# Designing a minibinder for ribosomal protein bS20

The target is small ribosomal subunit protein bS20 from unclassified Candidatus Saccharibacteria.

Target sequence: MPNIKSAQKRMRQNTSRYRENLSAKRAMRQAIKDSYDAIATGQQQQAREHAKTAQKAIDKAVKKGVIKKNTAARKKSRLNRQLEQAFASTTKTKSTSGGSQKQTSGSKEREAGSKK

Starting binder: DERPRPITRLMDQKRELERRLRRLESARRVTREDVADLRRKIREMNDILVEADDNEDDQRLIDRMLEIMNDIRKRIAALEAKARRNQ

Computed backbone of the complex, before any changes:
Amino acid sequence: MPNIKSAQKRMRQNTSRYRENLSAKRAMRQAIKDSYDAIATGQQQQAREHAKTAQKAIDKAVKKGVIKKNTAARKKSRLNRQLEQAFASTTKTKSTSGGSQKQTSGSKEREAGSKK
Amino acid sequence: DERPRPITRLMDQKRELERRLRRLESARRVTREDVADLRRKIREMNDILVEADDNEDDQRLIDRMLEIMNDIRKRIAALEAKARRNQ
Repeated sequence: MPNIKSAQKRMRQNTSRYRENLSAKRAMRQAIKDSYDAIATGQQQQAREHAKTAQKAIDKAVKKGVIKKNTAARKKSRLNRQLEQAFASTTKTKSTSGGSQKQTSGSKEREAGSKK
Repeated sequence: DERPRPITRLMDQKRELERRLRRLESARRVTREDVADLRRKIREMNDILVEADDNEDDQRLIDRMLEIMNDIRKRIAALEAKARRNQ
């Protein structure tokens, strides 16, 4: 009578796989939602931390086959775009203004090195 | 043909409303309760947005986001007008 025992074993495996996929999907959704909520309230540090968690959860969901690669790329792109539009001007403005970004020390060296 | 997807348009519009709400939070004439109610609706919007991102073909989710978006827009506009009238 192995057919009945085999069917019961497959049902347990399907239920366990369903729970794991549901858990991976919930973790991904919650991390993405937490990122959007932090962006909406202007909490830059928390938004970036949640975004890192979301990127890891998205990658795990691809590996488990819960979402496809194209879907994962779209979710990451949307999240990064929201982060950049919400917070990048604060950091990029300081970098572009050259006040804090000494990587363009050529401007400073030109001032210091020029005898004119 | 190469237009942005409806979800992308809604995300951009939501961001604009979020900016307007944050400015109202800094306004002296806007109550905490008004802001808290709108924050709760934005959290609901984010829940629906995450689901719609997984089901882009589901027009019912898109329509529901539009309804919530329009309600938020009207309430933000009312608060902005109230703040200007007390000037």

All structures and outcomes here are computed predictions, and none has been measured experimentally.

## Design 1

Q: What do p.Asp12His, p.Val50Glu, p.Glu51Asn and p.Asp53Glu do to the binder's predicted affinity?

A: They lower it. In a different pose, binder position 50 keeps target Arg29 but loses Ile32, Lys33 and Tyr36, a patch that probably suits a nonpolar side chain. The binder's salt bridge from position 12 to target Arg81 also disappears.

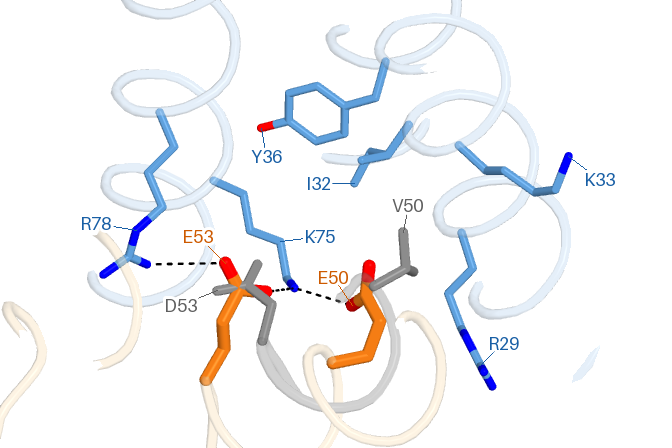
Substitutions p.Val50Glu and p.Asp53Glu (old side chains gray, new orange) are shown with target residues in blue, including Arg29, Tyr36 and Lys75. These views use one predicted model apiece and draw its polar contacts as dashes; the description keeps to bonds found in a majority of the models.

## Design 2

Q: Is the variant with p.Arg15Ala, p.Glu18Leu, p.Asn46Thr and p.Leu49Val expected to bind worse?

A: Yes, worse. Binder Thr46 lacks asparagine's hydrogen bond to target Asp37, perhaps because it is shorter. As the pose shifts, the other substituted positions lose target Gln85, Ala40 and Tyr36.

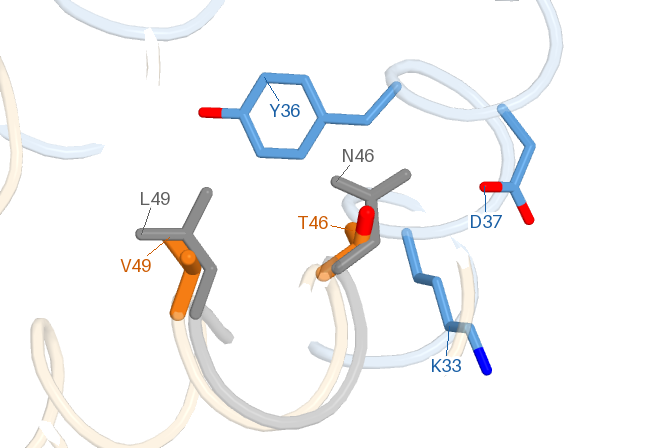
Substitutions p.Asn46Thr and p.Leu49Val appear with target Lys33, Tyr36 and Asp37.

## Design 3

Q: Is predicted binding better after p.Arg15Ala, p.Arg22Ala, p.Thr31Leu and p.Glu51Asp, or not?

A: It is far worse. Binder Asp51 gains a salt bridge to target Arg29, but position 15 loses target Gln85, and the shifted binder's Met11 leaves target Tyr36 and Gln82.

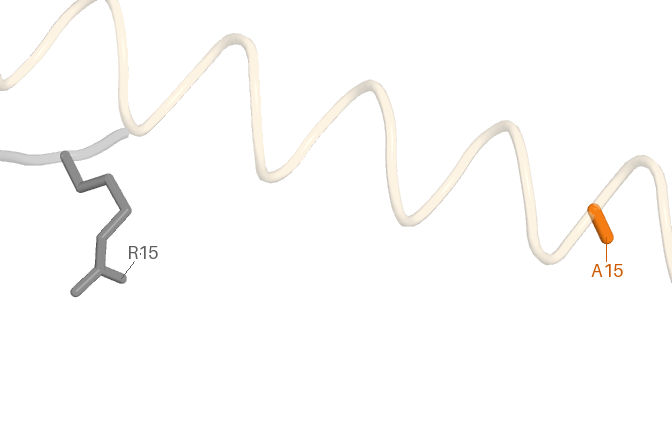
Substitution p.Arg15Ala is shown with the old binder laid onto the new pose.

## Design 4

Q: How would you characterise the effect of p.Arg15Ala, p.Ile42Tyr, p.Val50Ala and p.Glu80Arg on modelled binding?

A: Strongly unfavourable. Binder Ala50 retains only target Arg29, apparently too small to cover valine's patch. Target Gln85 again loses its hydrogen bond, although binder Tyr42 now rests against target Ala40.

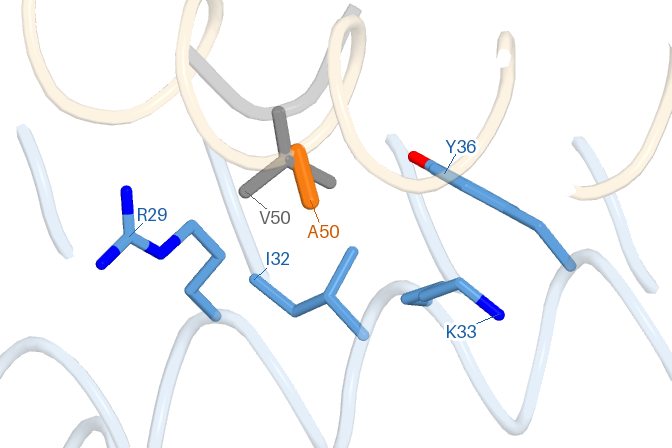
Substitution p.Val50Ala appears with target Arg29, Ile32, Lys33 and Tyr36.

## Design 5

Q: Would p.Asp47Ser and p.Asp58Tyr be a step backward?

A: No, a predicted step forward, and both carry into the best design so far. On binder helix 2, Ser47 touches target Lys33 as aspartate did, while Tyr58 on helix 3 has no lasting target contact. Binder Asp53 gains a salt bridge to target Arg74, but the substituted residues' own contacts do not explain the improvement.

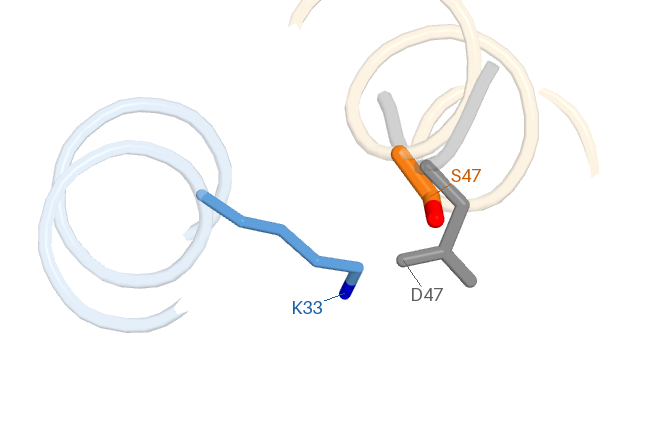
Substitution p.Asp47Ser appears with target Lys33.

## Design 6

Q: Do p.Thr8Tyr, p.Met11Gln, p.Arg15Gln and p.Asn46Leu hurt predicted binding?

A: Yes, badly. On binder helix 1, positions 11 and 15 let go of the target. Binder Leu46 still lies against target Tyr36, but its hydrocarbon side chain cannot hydrogen-bond to target Asp37.

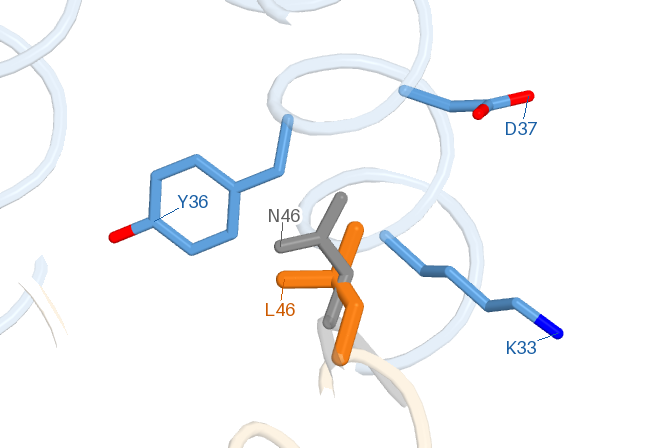
Substitution p.Asn46Leu appears with target Lys33, Tyr36 and Asp37.

## Design 7

Q: What do p.Arg15Phe, p.Glu18Pro, p.Glu51Gln and p.Asp53Glu do to computed affinity?

A: They lower it sharply. Binder Phe15 touches target Gln85 without arginine's hydrogen bond, and binder Glu53 pairs with target Lys75 and Arg78 but loses Arg74. Proline may also destabilise helix 1.

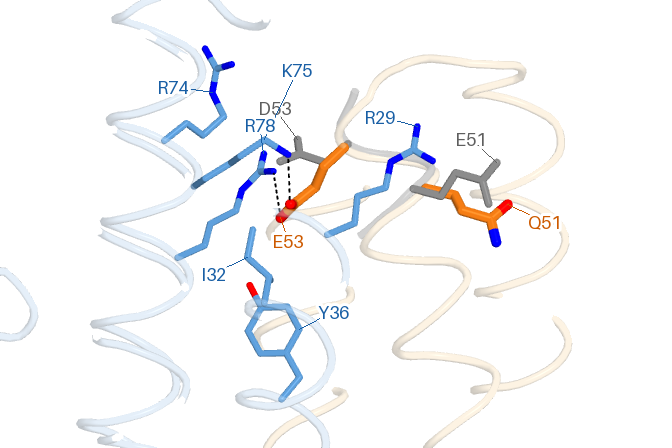
Substitutions p.Asp53Glu and p.Glu51Gln appear with target Arg29, Arg74, Lys75 and Arg78.

## Design 8

Q: Is the variant with p.Ile7Ser, p.Arg15Gln, p.Ser47Asp and p.Asp53Asn predicted to bind worse?

A: No, about equally, so design 5 stays. Binder position 53 trades its salt bridges for hydrogen bonds with target Lys75 and Arg78, and positions 7 and 15 lose contact. New interactions, including a salt bridge from binder Asp47 to target Lys33, may compensate.

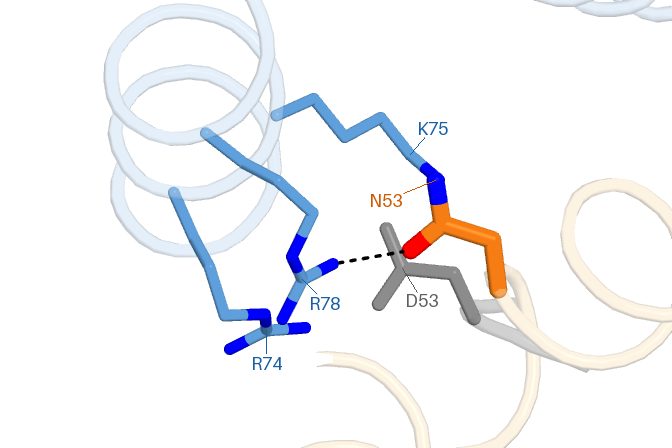
Substitution p.Asp53Asn appears with target Arg74, Lys75 and Arg78.

## Design 9

Q: Is modelled binding better after p.Glu18Gln, p.Arg39Gln, p.Asn46Gln and p.Glu51Met, or not?

A: It is much worse. Binder Glu18, Arg39 and Asn46 had met target Ala40, Thr41 and Asp37, respectively. The variant cannot be placed reliably, so its contacts offer no explanation.

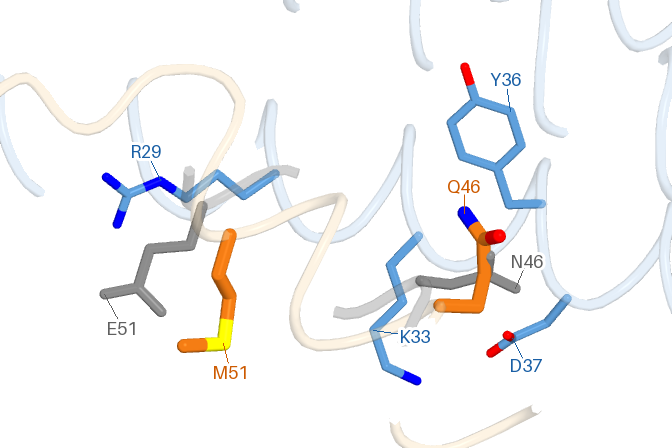
Substitutions p.Asn46Gln and p.Glu51Met appear with target Arg29, Tyr36 and Asp37.

## Design 10

Q: What is the predicted effect of p.Arg22Tyr, p.Asn46Arg, p.Ser47Tyr and p.Glu51Arg on binding?

A: Very unfavourable, and the pose is uncertain. Binder Arg22 and Asn46 had hydrogen-bonded to the target's Ile39 backbone and Asp37, respectively. The new arginines may be unwelcome near target Arg29 and Lys33, which are also positive.

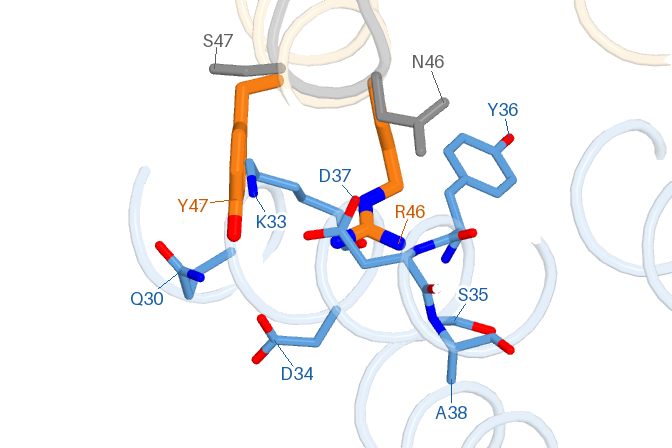
Substitutions p.Asn46Arg and p.Ser47Tyr are laid onto the earlier pose, near target Lys33, Tyr36 and Asp37.

## Design 11

Q: Would p.Arg43His, p.Val50Ala, p.Asp53Gln and p.Asp54Trp be a step backward?

A: Yes, predicted binding worsens greatly, with no dependable pose. Plausible causes include shrinking binder Val50 and removing the acids that paired with target Arg29, Arg74, Lys75 and Arg78.

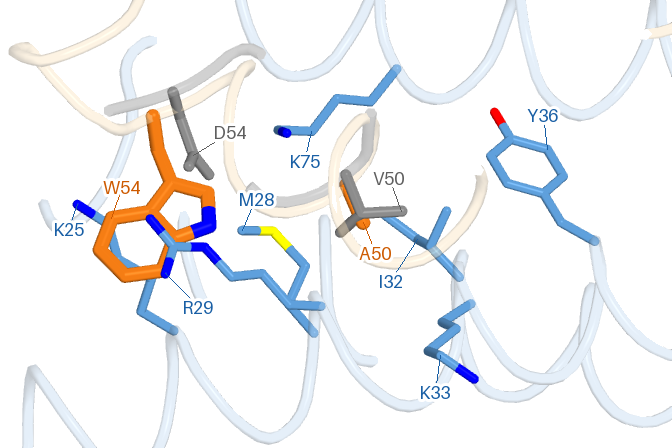
Substitutions p.Val50Ala and p.Asp54Trp are laid onto the earlier pose, near target Arg29, Tyr36 and Lys75.

## Design 12

Q: Do p.Asp54Tyr and p.Asn55Glu hurt modelled binding?

A: Yes, severely. Binder Asp54 had formed salt bridges with target Arg29 and Lys75, whereas neither new residue holds a target contact. An acid in the adjoining loop apparently cannot replace one at the end of helix 2.

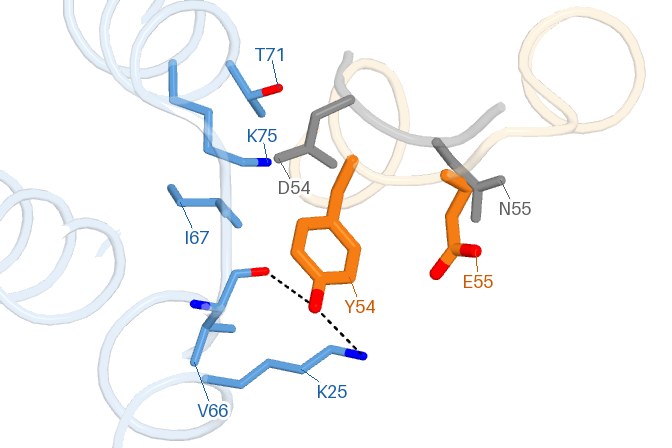
Substitutions p.Asp54Tyr and p.Asn55Glu appear with target Lys25, Thr71 and Lys75, the old binder laid onto the new pose.

## Design 13

Q: What do p.Ile7Leu, p.Arg39Tyr, p.Lys41Arg and p.Asp63Glu do to predicted affinity?

A: They raise it, and all carry into the best design so far. Binder Glu63, longer than aspartate, now reaches target Arg78 for a salt bridge. The binder shifts: its Gln59 and Ile62 on helix 3 also engage that arginine, while its positions 7 and 11 withdraw. Binder Tyr39 retains target Thr41, and binder Arg41 makes no lasting contact. Helix 3 may explain the gain, though no substitution is tested alone.

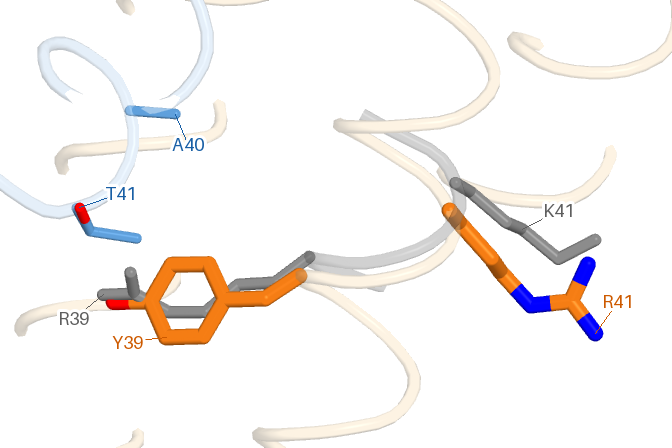
Substitutions p.Arg39Tyr and p.Lys41Arg appear with target Ala40 and Thr41.

## Design 14

Q: Is the variant with p.Glu2Pro and p.Arg43Lys expected to bind worse?

A: Yes, worse. Binder Lys43 touches target Asp37 as arginine did, and position 2 stays out of contact. Binder Gln59 and Ile62 lose target Arg78 in a shift that these local contacts do not explain.

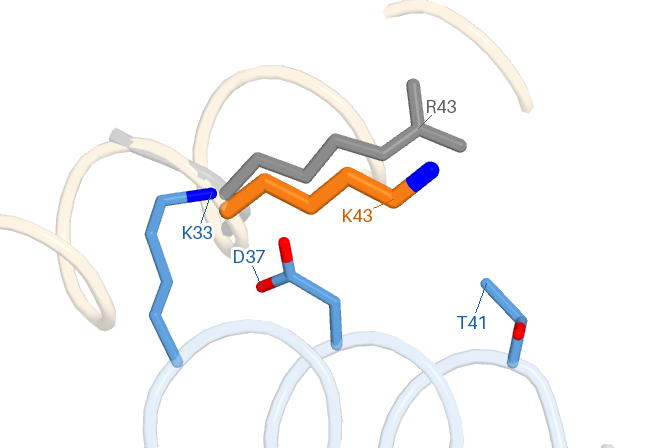
Substitution p.Arg43Lys appears with target Lys33, Asp37 and Thr41.

## Design 15

Q: Is computed binding better after p.Val50Ala and p.Glu63Asp, or not?

A: It is worse. Binder Ala50 loses target Ile32 and Tyr36. Binder Asp63 keeps the salt bridge to target Arg78 and adds one to Arg81, but no longer nestles against Arg78. Lost packing at either site may be responsible.

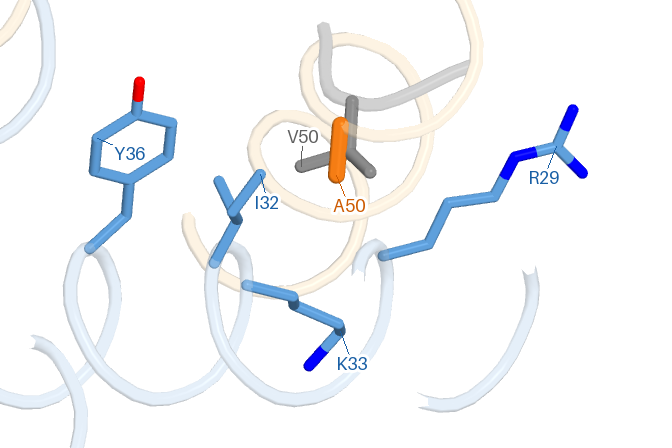
Substitution p.Val50Ala appears with target Arg29, Ile32, Lys33 and Tyr36.

## Design 16

Q: How would you characterise the effect of p.Glu51Ile, p.Asp53Glu, p.Glu56His and p.Arg73Lys?

A: Unfavourable: predicted binding suffers greatly. Binder Asp53 had paired with target Lys75 and Arg78, and binder Arg73 had touched target Ala40. Without a trustworthy new pose, the cause remains open.

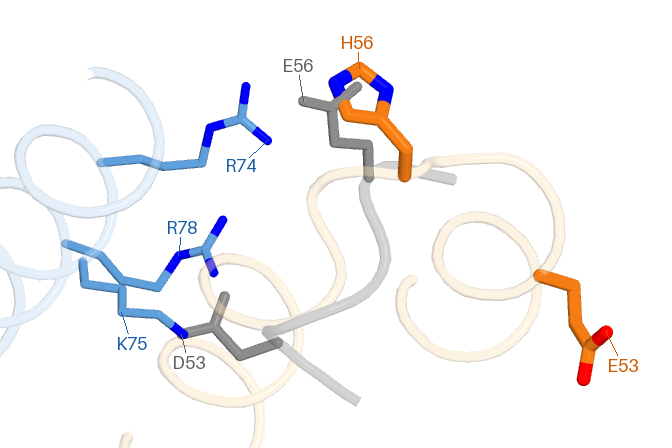
Substitutions p.Asp53Glu and p.Glu56His are laid onto the earlier pose, near target Arg74, Lys75 and Arg78.

## Design 17

Q: Would p.Arg43Asp and p.Leu66Ser be a step backward?

A: Yes, a large predicted one. Binder Asp43 pairs with target Lys33 but replaces a positive charge beside target Asp37 with a probably repulsive negative one. Binder Ser66 hydrogen-bonds to target Gln82 but gives up leucine's packing against target Arg78 and Gln82.

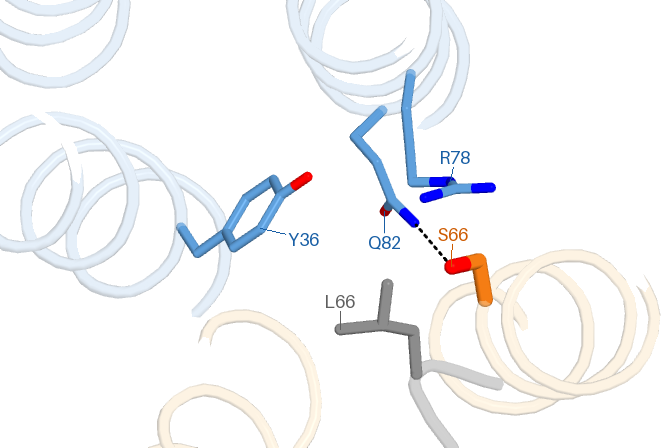
Substitution p.Leu66Ser appears with target Tyr36, Arg78 and Gln82.

## Design 18

Q: Do p.Ile42Phe, p.Ser47Asp, p.Val50Ala and p.Glu63Asp hurt predicted binding?

A: Yes, greatly. Binder Phe42 settles against target Ala40, but binder Ala50 only grazes target Arg29, leaving valine's patch. Binder Asp63 again forms salt bridges without glutamate's close fit against target Arg78.

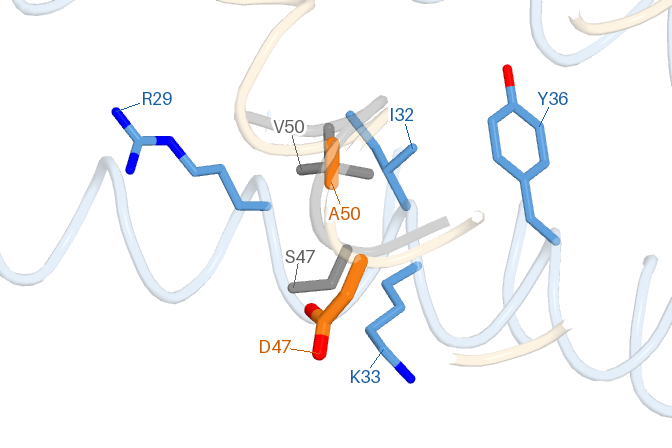
Substitutions p.Val50Ala and p.Ser47Asp appear with target Arg29, Ile32, Lys33 and Tyr36.

## What this target wants

Design 13 is the overall best, predicted to be far better than the start. It carries p.Ile7Leu, p.Arg39Tyr, p.Lys41Arg, p.Asp47Ser, p.Asp58Tyr and p.Asp63Glu.

Final binder: DERPRPLTRLMDQKRELERRLRRLESARRVTREDVADLYRRIREMNSILVEADDNEDYQRLIERMLEIMNDIRKRIAALEAKARRNQ

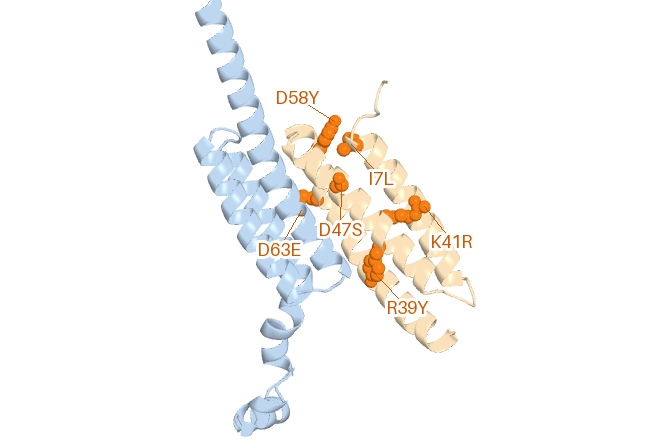
The final complex shows the target in pale blue and the binder in pale orange, with side chains changed from the start as orange spheres.

Because substitutions come in groups, preferences at single positions are inferences. On binder helix 2, the predictions favour arginine at 43 and a hydrogen-bonding asparagine at 46, both facing target Asp37, and nonpolar valine at 50 against target Arg29, Ile32, Lys33 and Tyr36. Aspartates at 53 and 54 complement the target's positive Lys25, Arg29, Lys75 and Arg78, although asparagine at 53 is tolerated in one combination.

On binder helix 3, they favour polar Gln59, acidic Glu63 and nonpolar Ile62 and Leu66 around target Arg78. With that helix engaged, the helix 1 contacts appear dispensable.

The predictions disfavour binders with alanine or glutamate at 50, aromatics at 54, glutamate at 53, serine at 66, or any replacement tried at 43 or 46.